Designing a minibinder against an acetyltransferase from Bacilli

A binder for this acetyltransferase from Bacilli faces a chemically mixed site. A glycine-rich loop offers polar backbone groups, while the neighboring strand and helix present aromatic rings and lysines. Burying the polar groups costs them their hydrogen bonds to water, and covering the rings requires a matching shape. Every structure and every effect on binding described here comes from computation, not experiment.

Target sequence: MNYIWNNDTLSLHDGDTLVAEIGFSTIDDGNTYVVERTWVSDAYRGQGIAGKITTTFITRVQEEGKKLLPLCTYTNKFMQKHPEYADLLAKK

Starting binder, 71 residues: SDEEIFDMMMDVMFAGGDPMEEKVTLITKVLKKNGASKKTAKKLVKELLALLDDPKIAKAFYPAFLKEFNN

Folding the sequences together gives this model.
């Protein structure tokens, strides 16, 4: 499976099949990532894939020294479940 | 592990637009496929519903889960 970063998405592919996707934007002059959408394909749901793609996204945010604003439901609950990432949360 | 099972349950609950009745069925299948005991399944579902933090949904979800898991 391959992750593909575009300007406003992180996508996970299994060959030609789109498996999962995070939709995002940036604010604060590019210093805060806003996670707007987290989706897992029906055929792949229930395998922990949303957690894997979210961890991949968060790792990139950490490497860039930036902040995260979890607007979508999945990412919001993920951050609540994983307090080890609390320092990434944008303070507003 | 219980954490891996919980991550699978979070996929179903939060990363899809399935109707509530289908979410009960899918979560029950995840728990059974991964060999969760009745005690473990109850624990993980209670944790999931606590994370959801919606008492109206929780009051509907939990009895439906018990009915399906016990079948």
């Amino acid at each position: 499976m391959n992750y593909i970063w575009n300007n406003d998405t992180l996508s996970l592919h299994d060959g030609d099949t789109l498996v999962a996707e995070i939709g995002f934007s940036t604010i604060d002059d590019g210093n805060t990532y806003v996670v707007e959408r987290t989706w897992v394909s029906d055929a792949y749901r229930g395998q922990g894939i949303a957690g894997k793609i979210t961890t991949t996204f968060i790792t990139r945010v950490q490497e860039e020294g930036k902040k995260l604003l979890p607007l979508c439901t999945y990412t919001n609950k993920f951050m609540q479940k994983h307090p080890e990432y609390a320092d990434l949360l944008a303070k507003k | 592990s219980d954490e891996e099972i919980f991550d699978m349950m979070m996929d179903v609950m939060f990363a899809g637009g399935d109707p509530m009745e289908e979410k009960v069925t899918l979560i029950t299948k995840v728990l059974k496929k991964n060999g969760a005991s009745k005690k473990t399944a109850k624990k993980l579902v209670k944790e999931l519903l606590a994370l959801l933090d919606d008492p109206k949904i929780a009051k509907a979800f939990y009895p439906a889960f018990l009915k399906e898991f016990n079948n």

At the outset, the binder's first helix places Met8 and Asp11 against the target loop around Gly46 and Gly48, Met10 and Phe14 against target Tyr74 and Lys77, and Phe6 against target Lys81. Binder Ala15, Asp18, Leu51 and Leu52 make further contacts. Each design modifies the running best, initially this starting sequence, and every substitution is in the binder.

Design 1. The substitution is leucine 51 to alanine. Against the target, this form is predicted to perform far worse than the running best. Leu51, in the third helix, lies against target Lys77 and Gln80 and makes a backbone hydrogen bond to Lys77. With alanine, no reliable bound arrangement emerges. Since the backbone is chemically unchanged, the loss probably reflects the missing side chain, whether at the interface or within the binder's fold.

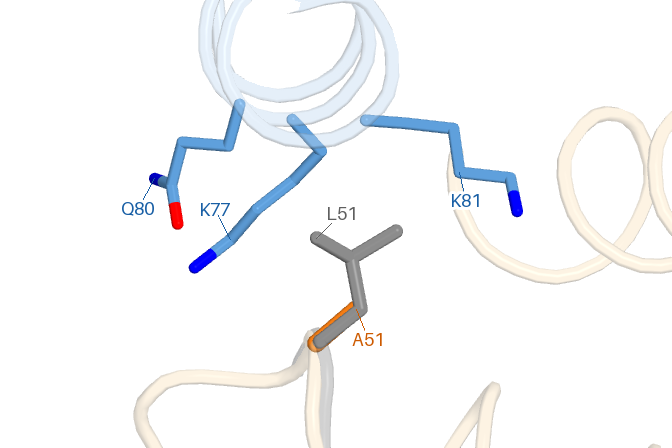
Leucine 51 to alanine, laid on the earlier pose near target Lys77, Gln80 and Lys81, with the old side chain gray, the new one orange and target residues blue. In every panel, a dashed line is a polar contact in that particular model; the description keeps to bonds found in a majority of the models.

Design 2. Three substitutions come together: phenylalanine 6 to tyrosine, leucine 51 to glutamate and alanine 60 to glutamate. As a result, much predicted affinity is lost. Phe6 previously rests on target Lys81 and Leu51 on Lys77 and Gln80, while Ala60, in the fourth helix, has no lasting contact. The variant cannot be placed with confidence. Design 1 makes the loss of leucine a suspect, but the three effects cannot be separated.

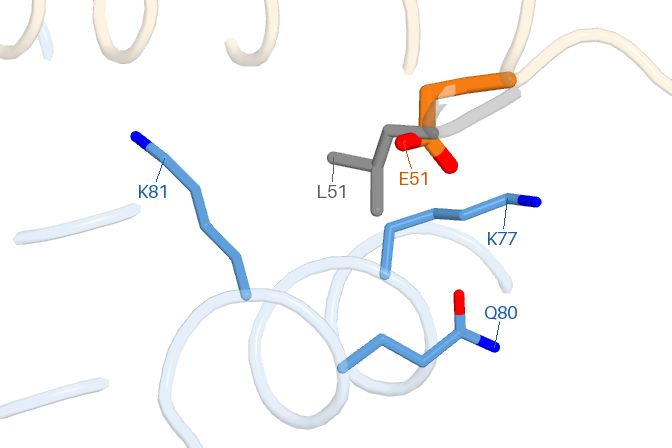
Leucine 51 to glutamate, with target Lys77, Gln80 and Lys81.

Design 3. Here the changes are methionine 8 to arginine, phenylalanine 14 to methionine and valine 30 to alanine. The expectation is that they greatly weaken binding. In the running best, Met8 covers target Gly46 and Gln47, Phe14 meets Tyr74 and Lys77, and Val30, in the second helix, grazes Gly46. Adding a charge, removing a ring and trimming a nonpolar side chain leaves the binding mode unresolved, and any of these could be responsible.

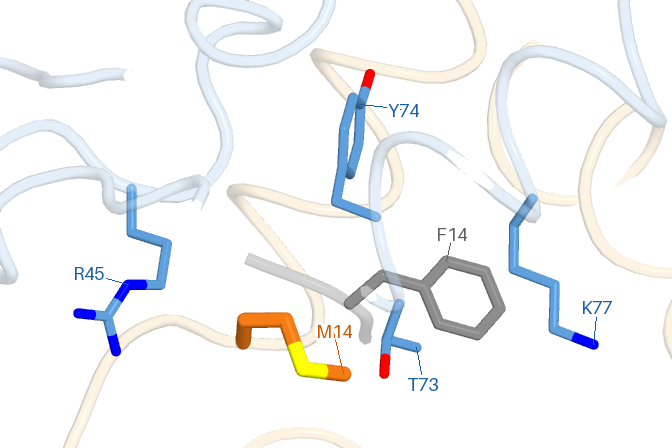
Phenylalanine 14 to methionine, laid on the earlier pose near target Arg45, Thr73, Tyr74 and Lys77.

Design 4. This form combines aspartate 7 to serine, methionine 8 to glutamate and alanine 15 to serine. It is predicted to perform on a par with the running best. Position 7 stays at the margin near target Gly48, and Glu8 covers Gly46 and Gln47 as methionine does. Ser15 gives up alanine's backbone hydrogen bond to target Val40 and only brushes its surroundings. Binder Asp11 gains contact with Arg45 but loses its bond to Ala50. Either the changes matter little or they cancel.

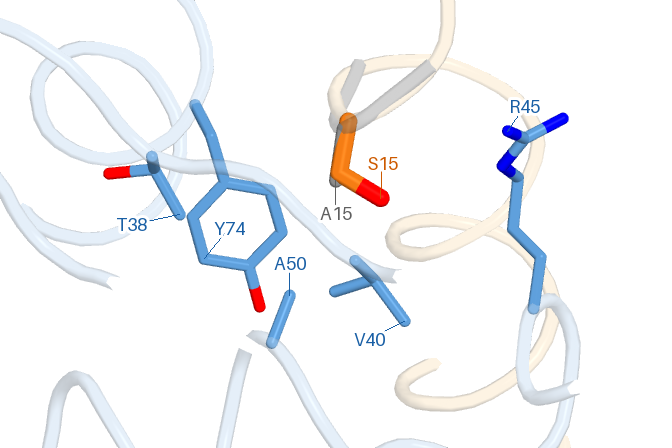
Alanine 15 to serine, with target Thr38, Val40, Arg45, Ala50 and Tyr74.

Design 5. With alanine 15 to valine, predicted affinity is gained. This position, in the loop after the first helix, exchanges its backbone hydrogen bond to target Val40 for side-chain packing against Trp39, Val40 and Tyr74. The branched hydrocarbon probably buries nonpolar surface that alanine and serine are too small to cover. Val15 is carried forward in the new running best.

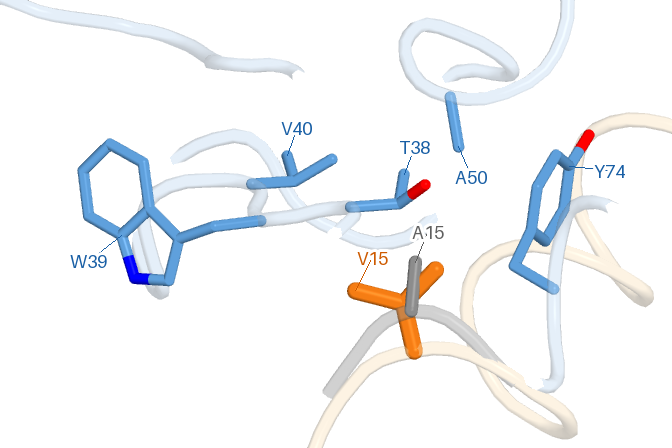
Alanine 15 to valine, with target Thr38, Trp39, Val40, Ala50 and Tyr74.

Design 6. Changing aspartate 11 to leucine is expected to weaken binding severely. In the running best, Asp11 hydrogen-bonds to the target backbone from Gly46 through Ala50, and the leucine form finds no dependable pose. A carboxylate can accept hydrogen bonds from several backbone NH groups at once. Leucine, though similar in size, accepts none through its side chain and would presumably leave those groups buried without partners.

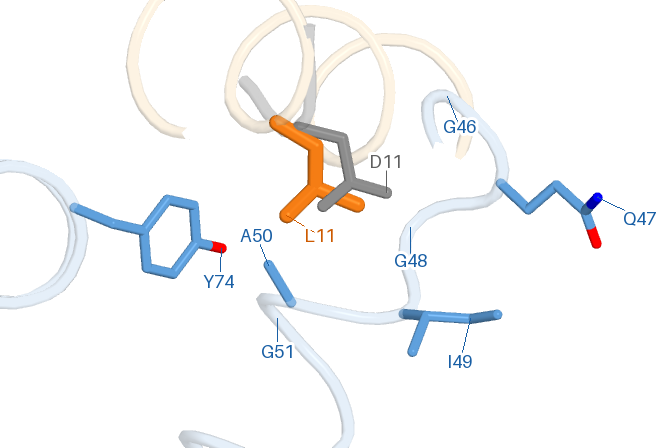
Aspartate 11 to leucine, laid on the earlier pose beside target Gly46 through Gly51 and Tyr74.

Design 7. The substitutions are phenylalanine 6 to glutamate, aspartate 11 to valine and valine 30 to histidine. This form is predicted to perform far worse than the running best. Glu6 replaces packing on target Lys81 with a salt bridge, and His30 remains peripheral. Val11 lies against Arg45 but makes none of aspartate's bonds to the loop. Binder Asp7 gains a bond to the Gly51 backbone, while Val15 loses Trp39 and Val40. The missing carboxylate at 11 is the likeliest cause, given design 6, although it is not isolated here.

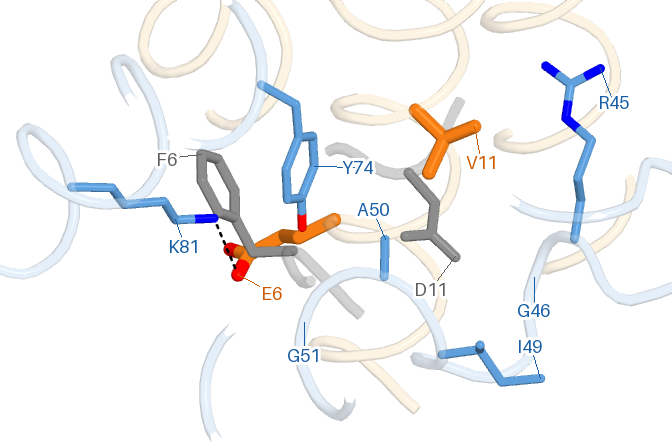
Aspartate 11 to valine and phenylalanine 6 to glutamate, with target Arg45, Gly46, Ile49, Ala50 and Lys81.

Design 8. As a result of leucine 52 to phenylalanine, a large share of predicted affinity is lost. Leu52, in the loop after the third helix, makes a backbone hydrogen bond to target Lys77, whereas Phe52 scarcely reaches that residue. The rigid ring may displace the loop, but the contacts alone do not account for so large an effect.

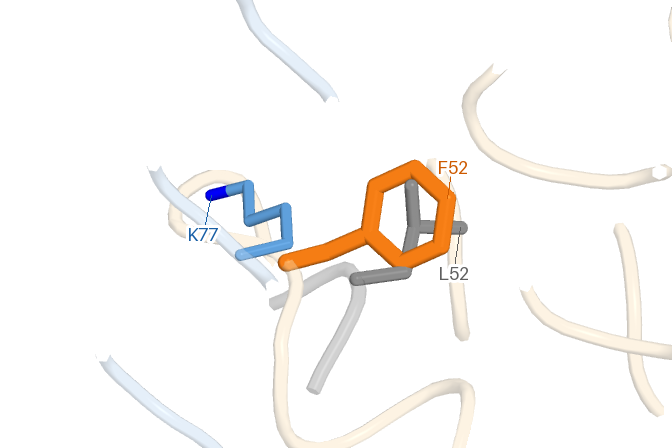
Leucine 52 to phenylalanine, with target Lys77.

Design 9. The calculation suggests that phenylalanine 14 to valine sharply weakens binding. Phe14 spans target Tyr74 and Lys77, while Val14 contacts Thr73 and Tyr74 and leaves the lysine. A broad ring suits both an aromatic neighbor and a lysine's hydrocarbon stem. Valine probably lacks that reach, and its branching is also less favorable in a helix.

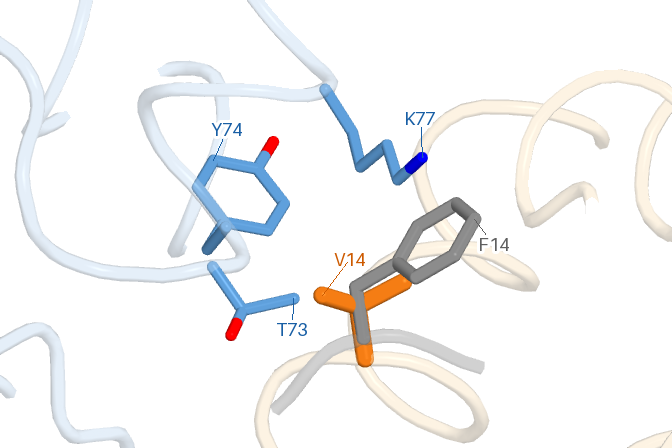
Phenylalanine 14 to valine, with target Thr73, Tyr74 and Lys77.

Design 10. This form carries aspartate 11 to glutamate, valine 15 to isoleucine and leucine 26 to arginine. It is predicted to perform better than the running best. Glu11, longer by one methylene, keeps the hydrogen bonds to the target loop and now packs against Val40 and Arg45. Ile15 adds Thr38, Arg45 and Ala50 to valine's contacts. Arg26, in the second helix, forms a salt bridge with target Asp42 where leucine has no lasting contact, though it also approaches the positive Arg45.

Elsewhere, binder Asp53 pairs with target Lys77, Leu51 stops packing on that lysine and Leu52 loses its bond to it, while Asp18 nears the like-charged Asp42. No single substitution can take the credit, and all three enter the new running best.

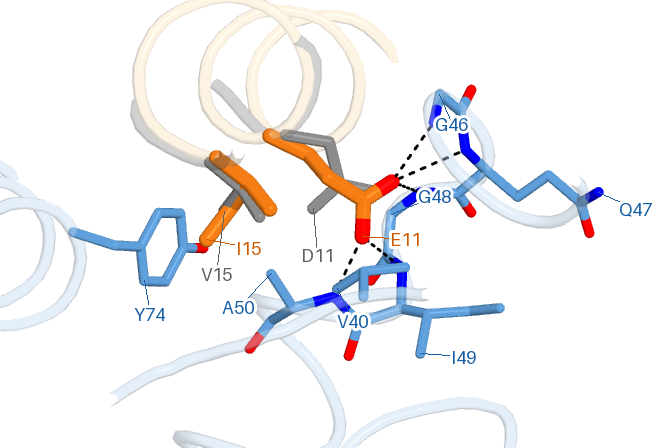
Aspartate 11 to glutamate and valine 15 to isoleucine, with target Val40, Gly46 through Ala50, and Tyr74.

Design 11. Next come glutamate 11 to methionine, arginine 26 to valine and leucine 51 to methionine. Together they cost much of the predicted affinity, and no credible complex is found. Methionine cannot reproduce Glu11's bonds to the target loop, valine cannot pair with Asp42, and the residue bonded to Lys77 through its backbone is altered. Positions 11 and 51 are both sensitive alone, so the cause remains open.

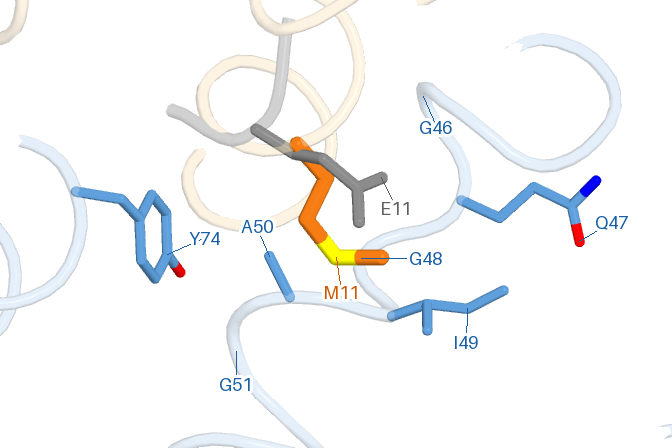
Glutamate 11 to methionine, laid on the earlier pose beside target Gly46 through Gly51 and Tyr74.

Design 12. The expectation for arginine 26 to serine is that binding stays about the same. Serine loses both the salt bridge to target Asp42 and the unfavorable approach to Arg45, and binder Asp18 is no longer close to Asp42. Attraction and repulsion may roughly balance here, which suggests that Arg26 contributes little to the gain in design 10.

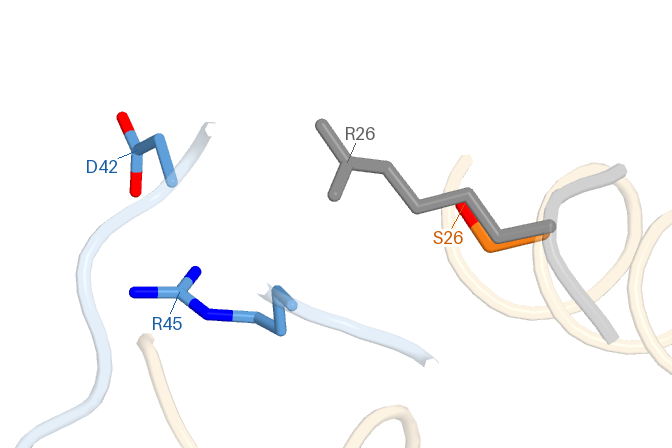
Arginine 26 to serine, with target Asp42 and Arg45.

Design 13. With arginine 26 to lysine, the binder is predicted to perform on a par with the running best. Lysine keeps the positive charge but holds no steady contact with target Asp42 or Arg45, and binder Asp18 again parts from Asp42. The salt bridge thus appears dispensable. Arg26 stays, since neither replacement improves on it.

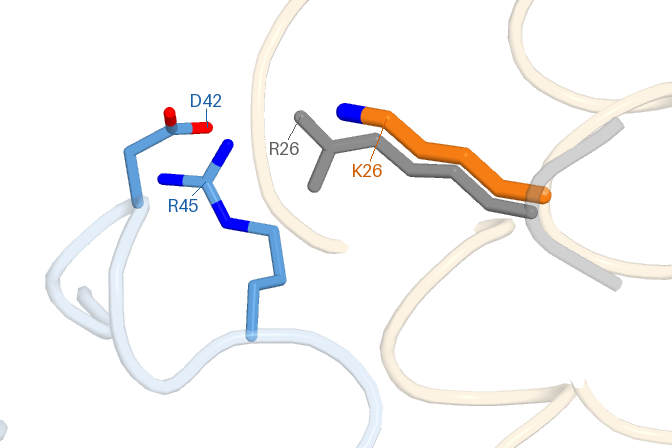
Arginine 26 to lysine, with target Asp42 and Arg45.

Design 14. The substitutions are aspartate 7 to glutamate, isoleucine 15 to alanine and leucine 51 to glutamate. As a result, predicted affinity is lost. The formerly marginal position 7 now hydrogen-bonds to target Tyr74 and His82 and lies against Phe78. Glu51 keeps the backbone bond to Lys77 and adds packing and a salt bridge there, as binder Asp53 loses its own bridge. Ala15 regains the backbone bond to Val40 but, of isoleucine's packing partners, retains only Tyr74. The new polar contacts may not repay the removal of two nonpolar side chains, though their separate effects are unknown.

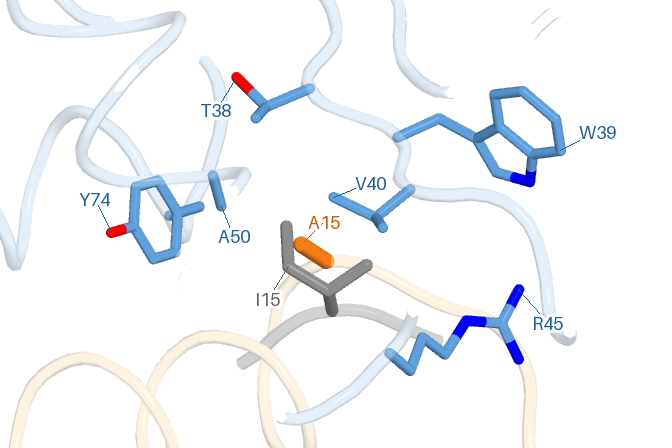
Isoleucine 15 to alanine, with target Thr38, Trp39, Val40, Arg45, Ala50 and Tyr74.

Design 15. Leucine 51 to asparagine is expected to weaken binding greatly. The backbone bond to target Lys77 survives, and binder Glu47 gains a salt bridge with Lys81, but Ile15 loses contact with Arg45 and Ala50. These shifts do not readily explain the size of the loss. Since every design replacing Leu51 fares worse, the leucine may help hold the binder's own helices in position.

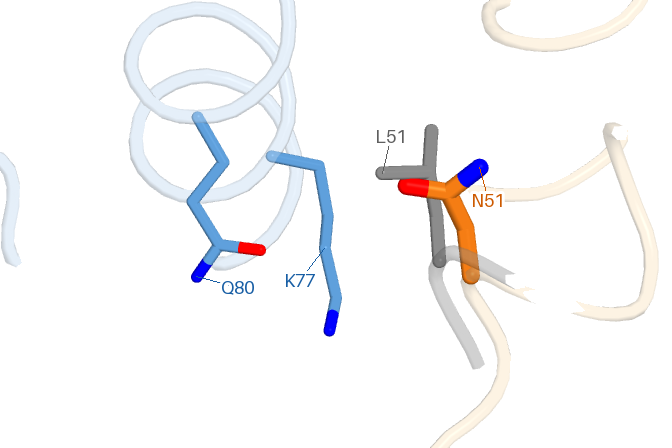
Leucine 51 to asparagine, with target Lys77 and Gln80.

Design 16. With glutamate 3 to aspartate, predicted affinity is neither gained nor lost. Glu3, near the start of the first helix, only skims target His82, and the shorter aspartate makes no persistent contact. Binder Ile15 again loses Arg45 and Ala50, so those two contacts seem inessential and are unlikely to explain design 15. The running best is unchanged.

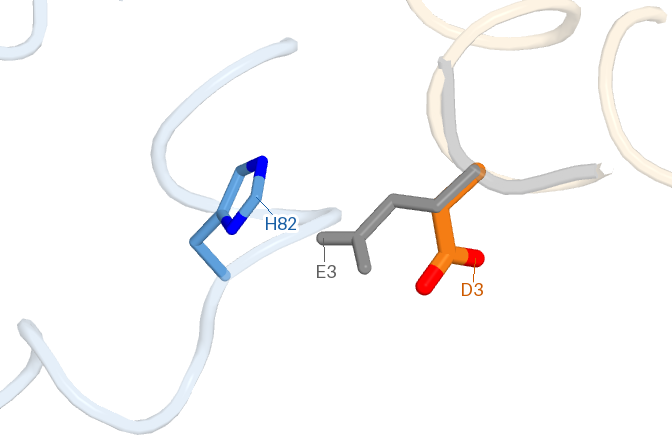
Glutamate 3 to aspartate, with target His82.

The best overall is design 10, which differs from the start by aspartate 11 to glutamate, alanine 15 to isoleucine (by way of valine) and leucine 26 to arginine. It is predicted to bind far better than the starting binder, with a confidently modelled interface.

Final binder: SDEEIFDMMMEVMFIGGDPMEEKVTRITKVLKKNGASKKTAKKLVKELLALLDDPKIAKAFYPAFLKEFNN

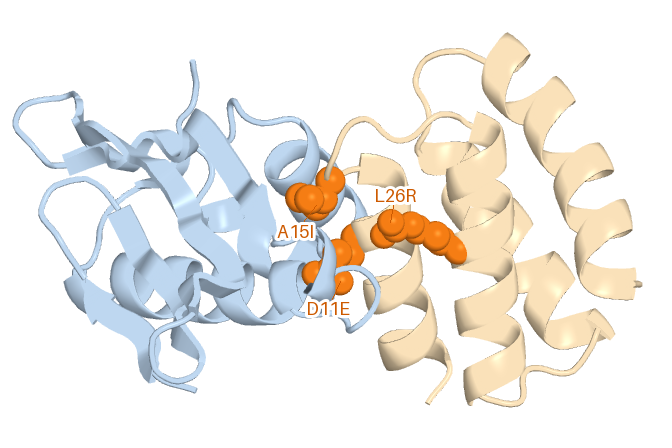
The final complex, with the target pale blue, the binder pale orange and the side chains that differ from the start as orange spheres.

For this target, the predictions favor a carboxylate at binder position 11, aspartate or glutamate, to hydrogen-bond with the target backbone from Gly46 to Ala50. They favor a branched nonpolar residue at 15, valine or isoleucine, against target Trp39, Val40 and Tyr74, and phenylalanine at 14 across Tyr74 and Lys77. Leucine is preferred at binder positions 51 and 52, near target Lys77, possibly for structural reasons, while positions 3 and 26 tolerate the replacements tried alone. The predictions argue against a nonpolar residue at 11, smaller side chains at 14 or 15, a polar or shortened one at 51 and a bulky ring at 52, and against counting on added salt bridges to make up for lost backbone bonds or packing.